Editing a nanobody against a DUF4180 protein

The target is a DUF4180 domain-containing protein from Alphaproteobacteria, and the sequence used here may be just one domain of it.

Target sequence: MSTYTLPAAGPPIATEDDARDVVGDALGQGAELVVIPVERLSPDFFRLGTGLAGAVLQKFTNYRLRVAIVGDISAYAAKSAPLRDFVRESNRRGEVRFLASEAEL

Starting nanobody: EVQLVESGGGVVQPGGSLRLSCVASRIIVSYSVMAWYRQTPGNQRDWLATIAPDGDTLYADSVKGRFTVSRDNAKNTVYLQMNSLRPEDTALYYCRDRDNKYWGQGTLVTVSS

The two are predicted to dock like this:
Amino acid sequence: MSTYTLPAAGPPIATEDDARDVVGDALGQGAELVVIPVERLSPDFFRLGTGLAGAVLQKFTNYRLRVAIVGDISAYAAKSAPLRDFVRESNRRGEVRFLASEAEL
Amino acid sequence: EVQLVESGGGVVQPGGSLRLSCVASRIIVSYSVMAWYRQTPGNQRDWLATIAPDGDTLYADSVKGRFTVSRDNAKNTVYLQMNSLRPEDTALYYCRDRDNKYWGQGTLVTVSS
């Protein structure tokens, strides 16, 4: 499986258009899995009421790209039962996974 | 099994245009992520353009503004309109169904003066 890993340094993915750019880069590299460090996501991504997580992740799945979000989200998860539920269900389905480290890939 | 048949390749002068077709069988093109690639001898296949089931499209920077991917669902066909062709666009062009991971056999495009 070909993988495109975003560098940890860089502008955050804060809009659907930002996600579209990443999808294009992934397709250009022939990737089937995109690895996104948590620091590359806008904090609004983790506030489910904003709708950003849905908009961003749908762009990837619409182009049949799998996603691994890598890093510590415990501070966000501690304050949001909906986020904890979303992460659990997302990990169960496997198309989008939330992982503590790249070692879990 | 899935078959993808590309056609429309040929010889064209620089600055010219071609429209490639990809006729699919045993899949419905509007349910799959369909893509166009090209390959020159000794190199990997390069991604050019993709059309998703909802009709959204993405293009490689090298062809953006010159190439357009589209489809005709009634004919179960995906197209690549190629304008402003350059000698470096000379390649074997492939259609791909990304969902089922099938490739066509390719259609040759030669751009030469």
């Amino acid at each position: 499986m070909s993988t495109y890993t975003l560098p940890a340094a860089g502008p955050p993915i804060a809009t659907e258009d930002d996600a579209r750019d990443v999808v294009g880069d992934a397709l250009g590299q022939g990737a089937e899995l995109v690895v996104i460090p948590v620091e590359r996501l806008s904090p609004d991504f983790f506030r489910l009421g904003t709708g950003l997580a849905g908009a961003v992740l749908q762009k990837f799945t619409n182009y049949r790209l799998r996603v691994a979000i890598v890093g510590d989200i415990s501070a966000y998860a501690a304050k949001s039962a909906p986020l904890r539920d979303f992460v659990r269900e997302s990990n169960r389905r496997g198309e989008v996974r939330f992982l503590a480290s790249e070692a879990e890939l | 099994e899935v078959q993808l048949v590309e056609s429309g390749g040929g010889v064209v002068q620089p600055g010219g245009s071609l429209r490639l077709s990809c006729v699919a069988s045993r899949i419905i093109v509007s349910y799959s992520v369909m893509a166009w690639y090209r390959q020159t001898p000794g190199n990997q296949r390069d991604w050019l353009a993709t059309i998703a089931p909802d009709g959204d499209t993405l293009y490689a920077d090298s062809v953006k503004g010159r190439f357009t991917v589209s489809r005709d669902n009634a004919k179960n066909t995906v197209y690549l309109q190629m304008n402003s062709l350059r000698p470096e666009d000379t390649a074997l062009y492939y259609c791909r169904d990304r969902d089922n991971k099938y490739w066509g056999q390719g259609t040759l495009v030669t751009v030469s003066s």

The site combines the target's helical residues Arg20, Val23, Gly24, Leu27, Gly28, Lys59, Asn62 and Tyr63 with its loop residues Ala31, Glu32, Arg64 and Leu65. Numbering runs sequentially along each chain, without an antibody scheme, and every edit is in the nanobody. All structures and effects on binding are computed predictions, not measurements.

1. What happens with Asp56Thr in CDR2 together with Asp99Tyr and Lys101Ser in CDR3? The mutant scores far below the starting design, which stays in place. Originally Asp56 forms salt bridges with the target's Arg20 and Lys59, Asp99 with its Arg64, and Lys101 with its Glu32. With these charges gone, no reliable pose emerges. Lost charge pairing is a plausible cause, but no single edit can be blamed.

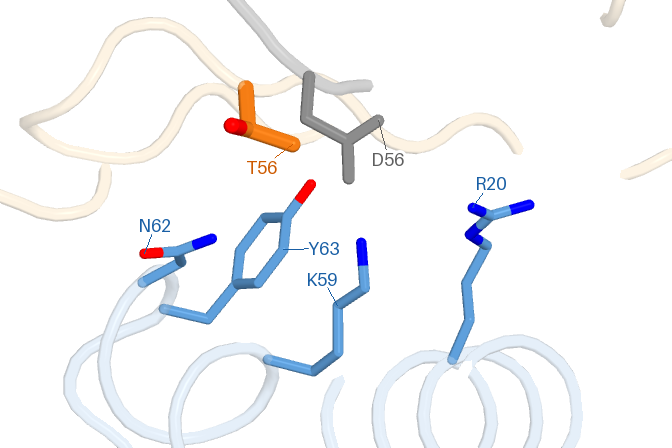
Asp56Thr near the target's Arg20, Lys59, Asn62 and Tyr63, with the old side chain gray, the new one orange and target residues blue. Each close-up shows one of several predicted models, with close polar atoms joined by dashes; the text follows the consensus of the predictions, so the two can differ.

2. How does Ala52Gln in CDR2 fare? The modelled interaction gets much weaker, and the edit is dropped. Ala52 rests against the target's Tyr63, whereas the glutamine mutant cannot be placed with confidence. A long polar side chain probably does not fit where a methyl group meets the ring.

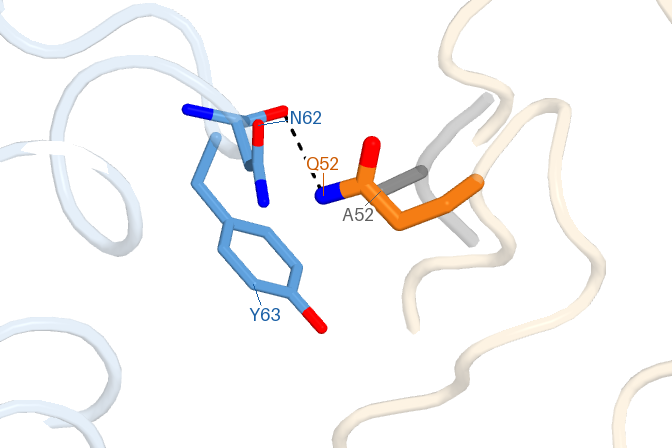
Ala52Gln beside the target's Asn62 and Tyr63.

3. What comes of combining Thr57Gln and Leu58Tyr in CDR2 with Asp99Tyr in CDR3? This mutant falls far below the starting design and is set aside. The backbone of Thr57 normally hydrogen-bonds to the target's Arg20 and Tyr63, Leu58 lies against its Arg20, Val23 and Tyr63, and Asp99 pairs with its Arg64. The mutant has no dependable pose, so crowding and lost charge both remain possible explanations.

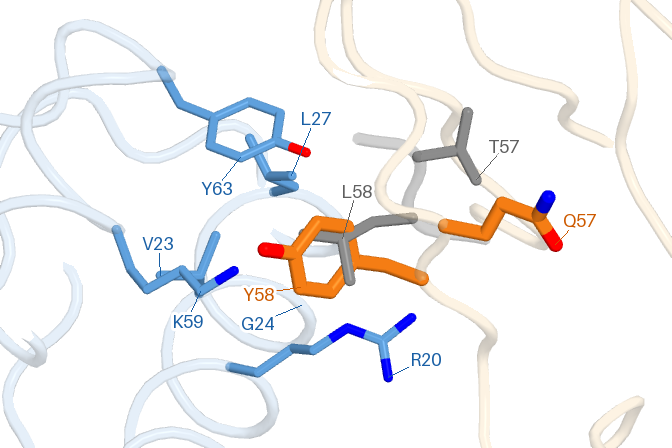
Leu58Tyr and Thr57Gln with the target's Arg20, Val23, Gly24, Leu27, Lys59 and Tyr63.

4. What does Leu58Trp do alone? It makes the modelled interaction far weaker and is not kept. Leucine nestles among the target's Arg20, Val23 and Tyr63, but with tryptophan the binding position becomes uncertain. Both residues are hydrophobic, so the likely problem is the size and shape of the rigid indole.

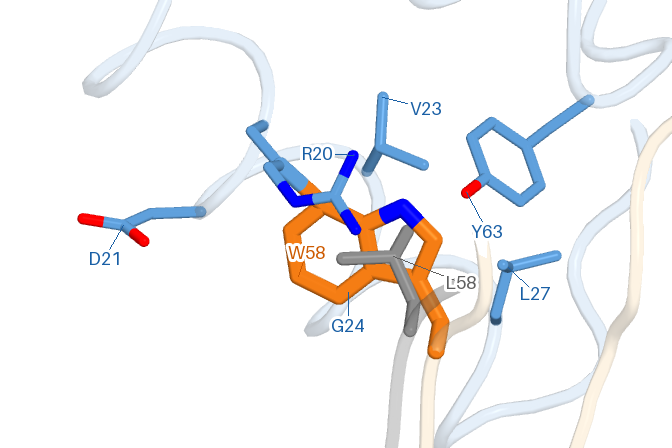
Leu58Trp with the target's Arg20, Asp21, Val23, Gly24, Leu27 and Tyr63.

5. What is the effect of Lys101Gly in CDR3? The mutant scores about level with the starting design, which remains the best design so far. The lysine's salt bridge to the target's Glu32 disappears, and glycine makes no lasting contact. That charge pair appears to contribute little.

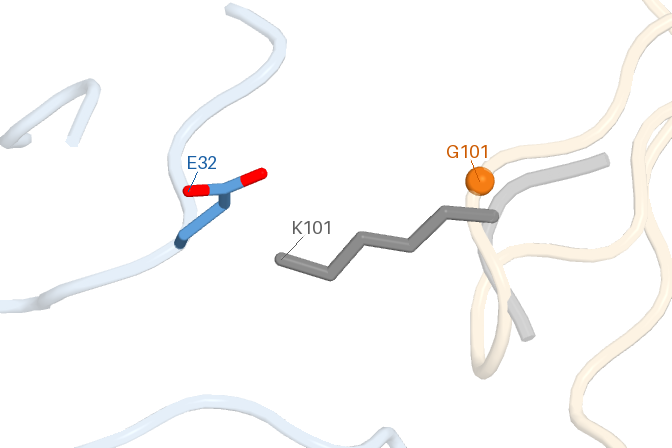
Lys101Gly near the target's Glu32.

6. How do Ser32Asp in CDR1 and Pro53Leu and Leu58Ile in CDR2 work together? The modelled interaction gets stronger, and all three edits are carried forward. Ser32 has no stable contact, whereas Asp32 forms a salt bridge with the target's Arg64. Pro53 only grazes the target's Asn62 and Arg64; Leu53 leans on that arginine and makes a backbone-to-backbone hydrogen bond with the asparagine. Ile58 keeps leucine's partners. Elsewhere, the nanobody's Ala52 and Asp54 settle against the target's Asn62, and its Arg98 hydrogen-bonds to the backbone of the target's Tyr63. The credit belongs to the combination.

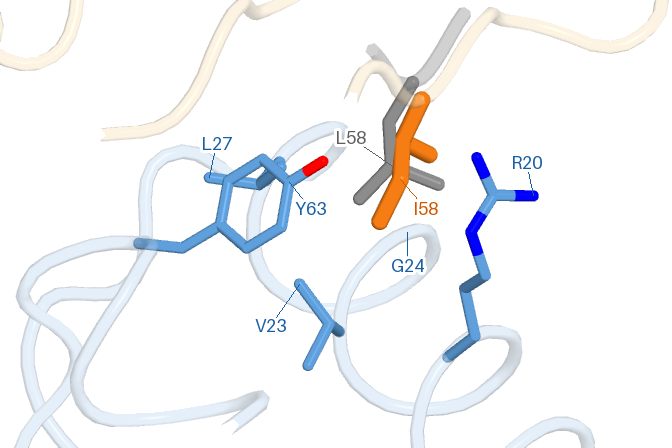
Leu58Ile among the target's Arg20, Val23, Gly24, Leu27 and Tyr63.

7. Where does Thr50Asp in CDR2 lead? It scores about the same as the best design so far and is not adopted. Threonine touches the target's Leu27 and Tyr63, while aspartate touches only the tyrosine. The nanobody's Trp47 and Ile58 gain contact with the target's Gly24 as other contacts fade, so the changes may cancel.

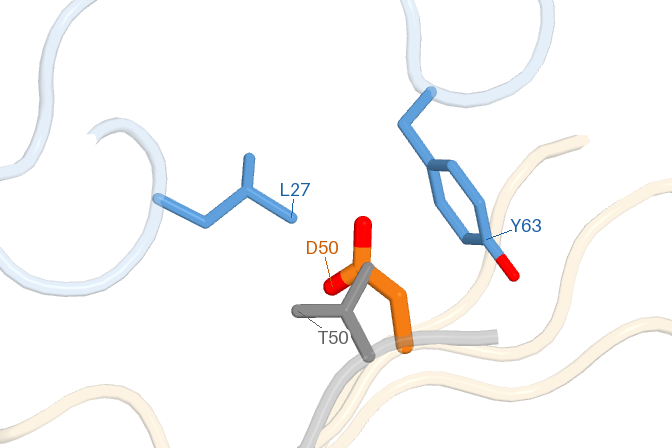
Thr50Asp beside the target's Leu27 and Tyr63.

8. What about Leu53Val? The modelled interaction is essentially unchanged, and leucine stays. The shorter valine hardly reaches the target's Arg64, and the backbone hydrogen bond to its Asn62 is lost. Neither of leucine's contacts seems essential.

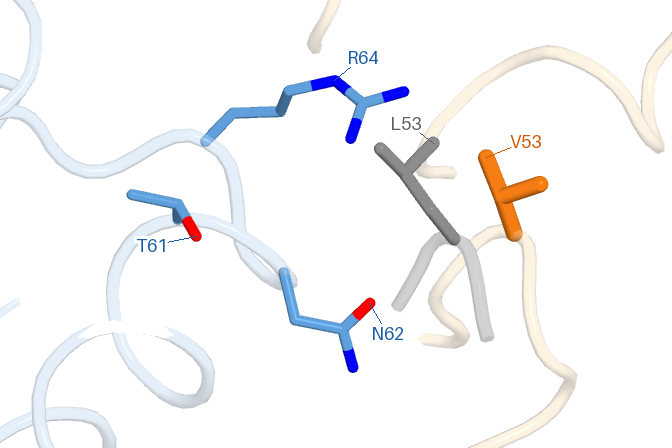
Leu53Val near the target's Thr61, Asn62 and Arg64.

9. How does Thr50Asn compare? It scores far below the best design so far, so threonine stays. Asparagine still touches the target's Leu27 and Tyr63, but the hydrogen bonds from the nanobody's Leu53 to the target's Asn62 and from its Arg98 to the target's Tyr63 vanish. The contacts do not explain why asparagine costs so much when the similarly sized aspartate is tolerated.

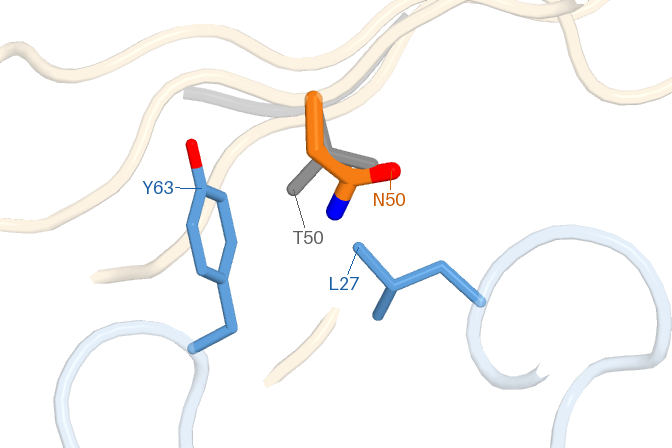
Thr50Asn beside the target's Leu27 and Tyr63.

10. What follows from Leu53Gln? The mutant scores above the best design so far and replaces it. Leucine's packing against the target's Arg64 and backbone bond to its Asn62 give way to a hydrogen bond with Arg64. Glutamine's long reach and amide oxygen plausibly suit an arginine neighbour better than leucine or valine does. The framework residue Trp47 also gains contact with the target's Gly24.

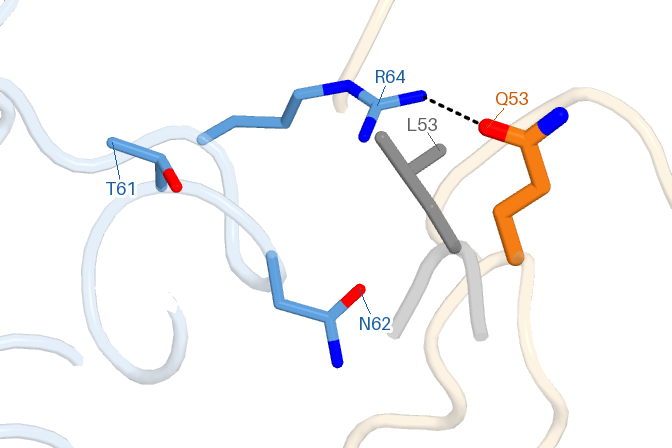
Leu53Gln near the target's Thr61, Asn62 and Arg64.

11. Does Thr57Ile alter the modelled interaction? Not appreciably, and threonine is retained. Either residue hydrogen-bonds to the target's Arg20 and Tyr63 through its backbone, which probably explains why the side-chain hydroxyl can be spared.

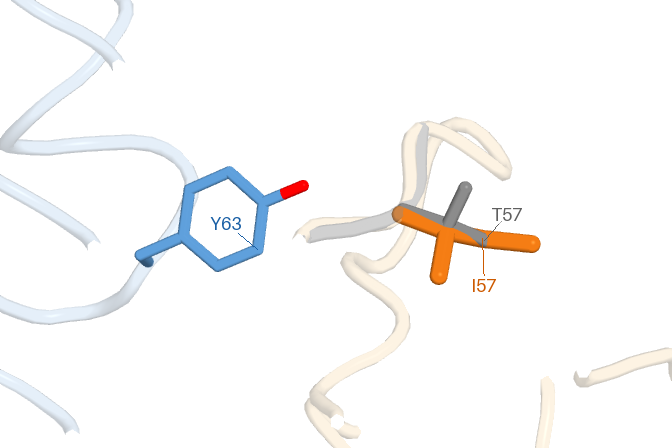
Thr57Ile near the target's Tyr63.

12. What does Ala52Pro bring? The mutant roughly ties with the best design so far and is left behind. Proline keeps alanine's contact with the target's Tyr63 but not with its Asn62, and the nanobody's Gln53 and Asp54 lose their hydrogen bonds to the target. Set beside the glutamine result, this suggests that position 52 accepts compact side chains.

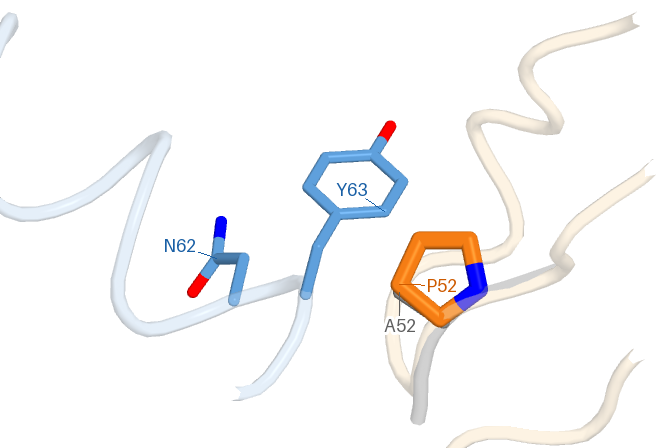
Ala52Pro beside the target's Asn62 and Tyr63.

13. How does Val33Phe in CDR1 turn out? The modelled interaction weakens sharply, so valine stays. Here valine touches the target's Arg64, and phenylalanine reaches its Tyr63 as well. However, the nanobody's Tyr31 and Gln53 lose hydrogen bonds to that arginine, and its Thr50 leaves the tyrosine. The ring may displace its neighbours, a cost that gained salt bridges, including one from the nanobody's Lys64 to the target's Asp21, do not repay.

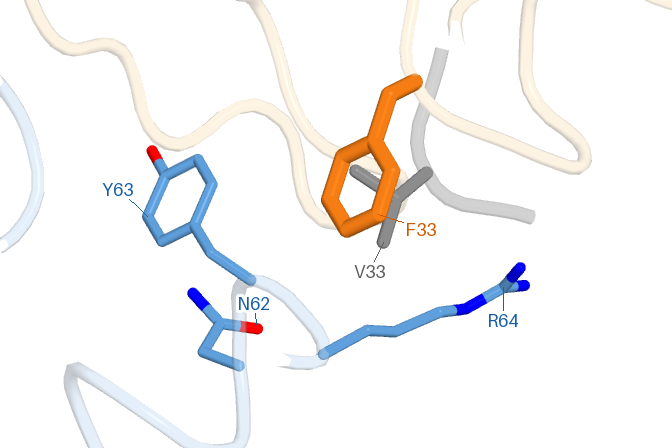
Val33Phe with the target's Asn62, Tyr63 and Arg64.

14. What results from Asp56Trp? It scores far below the best design so far and is discarded. Aspartate bridges the target's Arg20 and Lys59 while hydrogen-bonding to and resting against its Tyr63; the tryptophan mutant has no trustworthy pose. This position probably needs a small acid, which also fits the first mutant, although this edit changes bulk and charge at once.

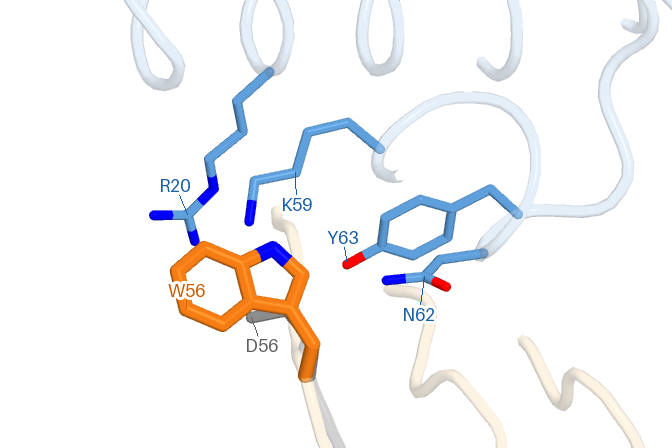
Asp56Trp with the target's Arg20, Lys59, Asn62 and Tyr63.

15. What does Tyr31Phe in CDR1 do? The modelled interaction gets stronger, making this the best design so far. Tyrosine's backbone hydrogen-bonds to the target's Arg64, yet phenylalanine has no persistent target contact. The nanobody's Asp32 now packs against that arginine and regains its salt bridge, while Gln53 and Asp99 lose their bonds to it. The nanobody's Thr50 also regains the target's Leu27. The benefit seems indirect, perhaps from a repositioned CDR1.

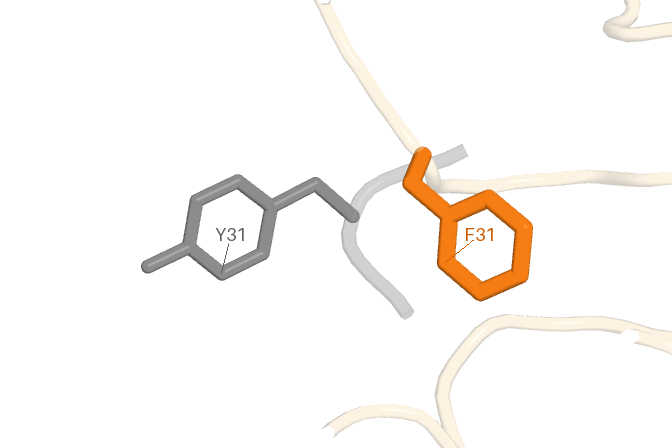
Tyr31Phe, with the old binder laid onto the new pose and no target residue close enough to draw.

16. What happens with Asp32Asn? The mutant scores below the best design so far, and aspartate is kept. The salt bridge and packing with the target's Arg64 dwindle to a glancing contact, and the nanobody's Lys101 pairing with the target's Glu32 does not compensate. Since asparagine has nearly the same shape, the negative charge is probably what matters.

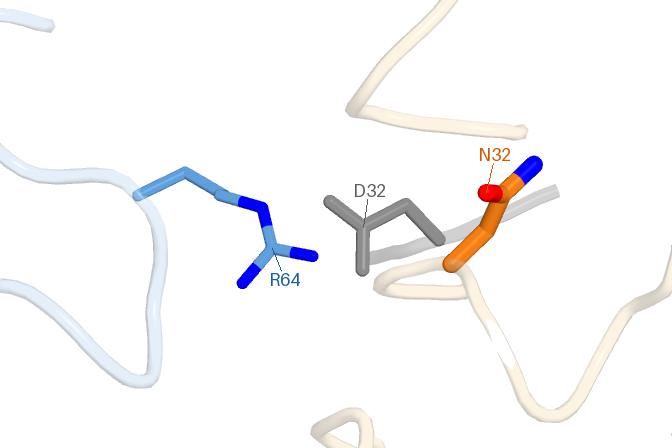
Asp32Asn near the target's Arg64.

The best design overall comes from mutant 15 and carries Tyr31Phe, Ser32Asp, Pro53Gln and Leu58Ile. It scores far above the start, with a confidently predicted interface.

Final nanobody: EVQLVESGGGVVQPGGSLRLSCVASRIIVSFDVMAWYRQTPGNQRDWLATIAQDGDTIYADSVKGRFTVSRDNAKNTVYLQMNSLRPEDTALYYCRDRDNKYWGQGTLVTVSS

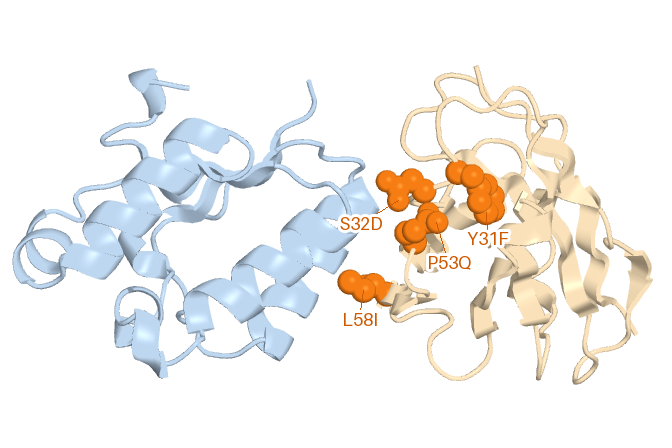
The whole final complex, with the target pale blue, the binder pale orange and side chains that differ from the start as orange spheres.

The predictions favor a binder with acids facing the target's basic residues: Asp56 toward Arg20 and Lys59, and Asp32 toward Arg64. Around the target's Tyr63 they favor modestly sized side chains, namely the nanobody's Val33, Thr50, Ala52 and Ile58. The nanobody's Trp47 covers the target's Gly24, Leu27 and Gly28, its Asp54 hydrogen-bonds to Asn62, and its Arg98 meets Arg64, though none of these contacts is tested by editing the nanobody residue. Position 57 contributes through its backbone, and Lys101 appears dispensable. Phe31 and Gln53 are favored despite making no firm target contact in the final model. The changes to avoid, according to the predictions, are bulky rings at positions 33, 56 and 58, glutamine at 52, asparagine at 50, and loss of the negative charge at 32.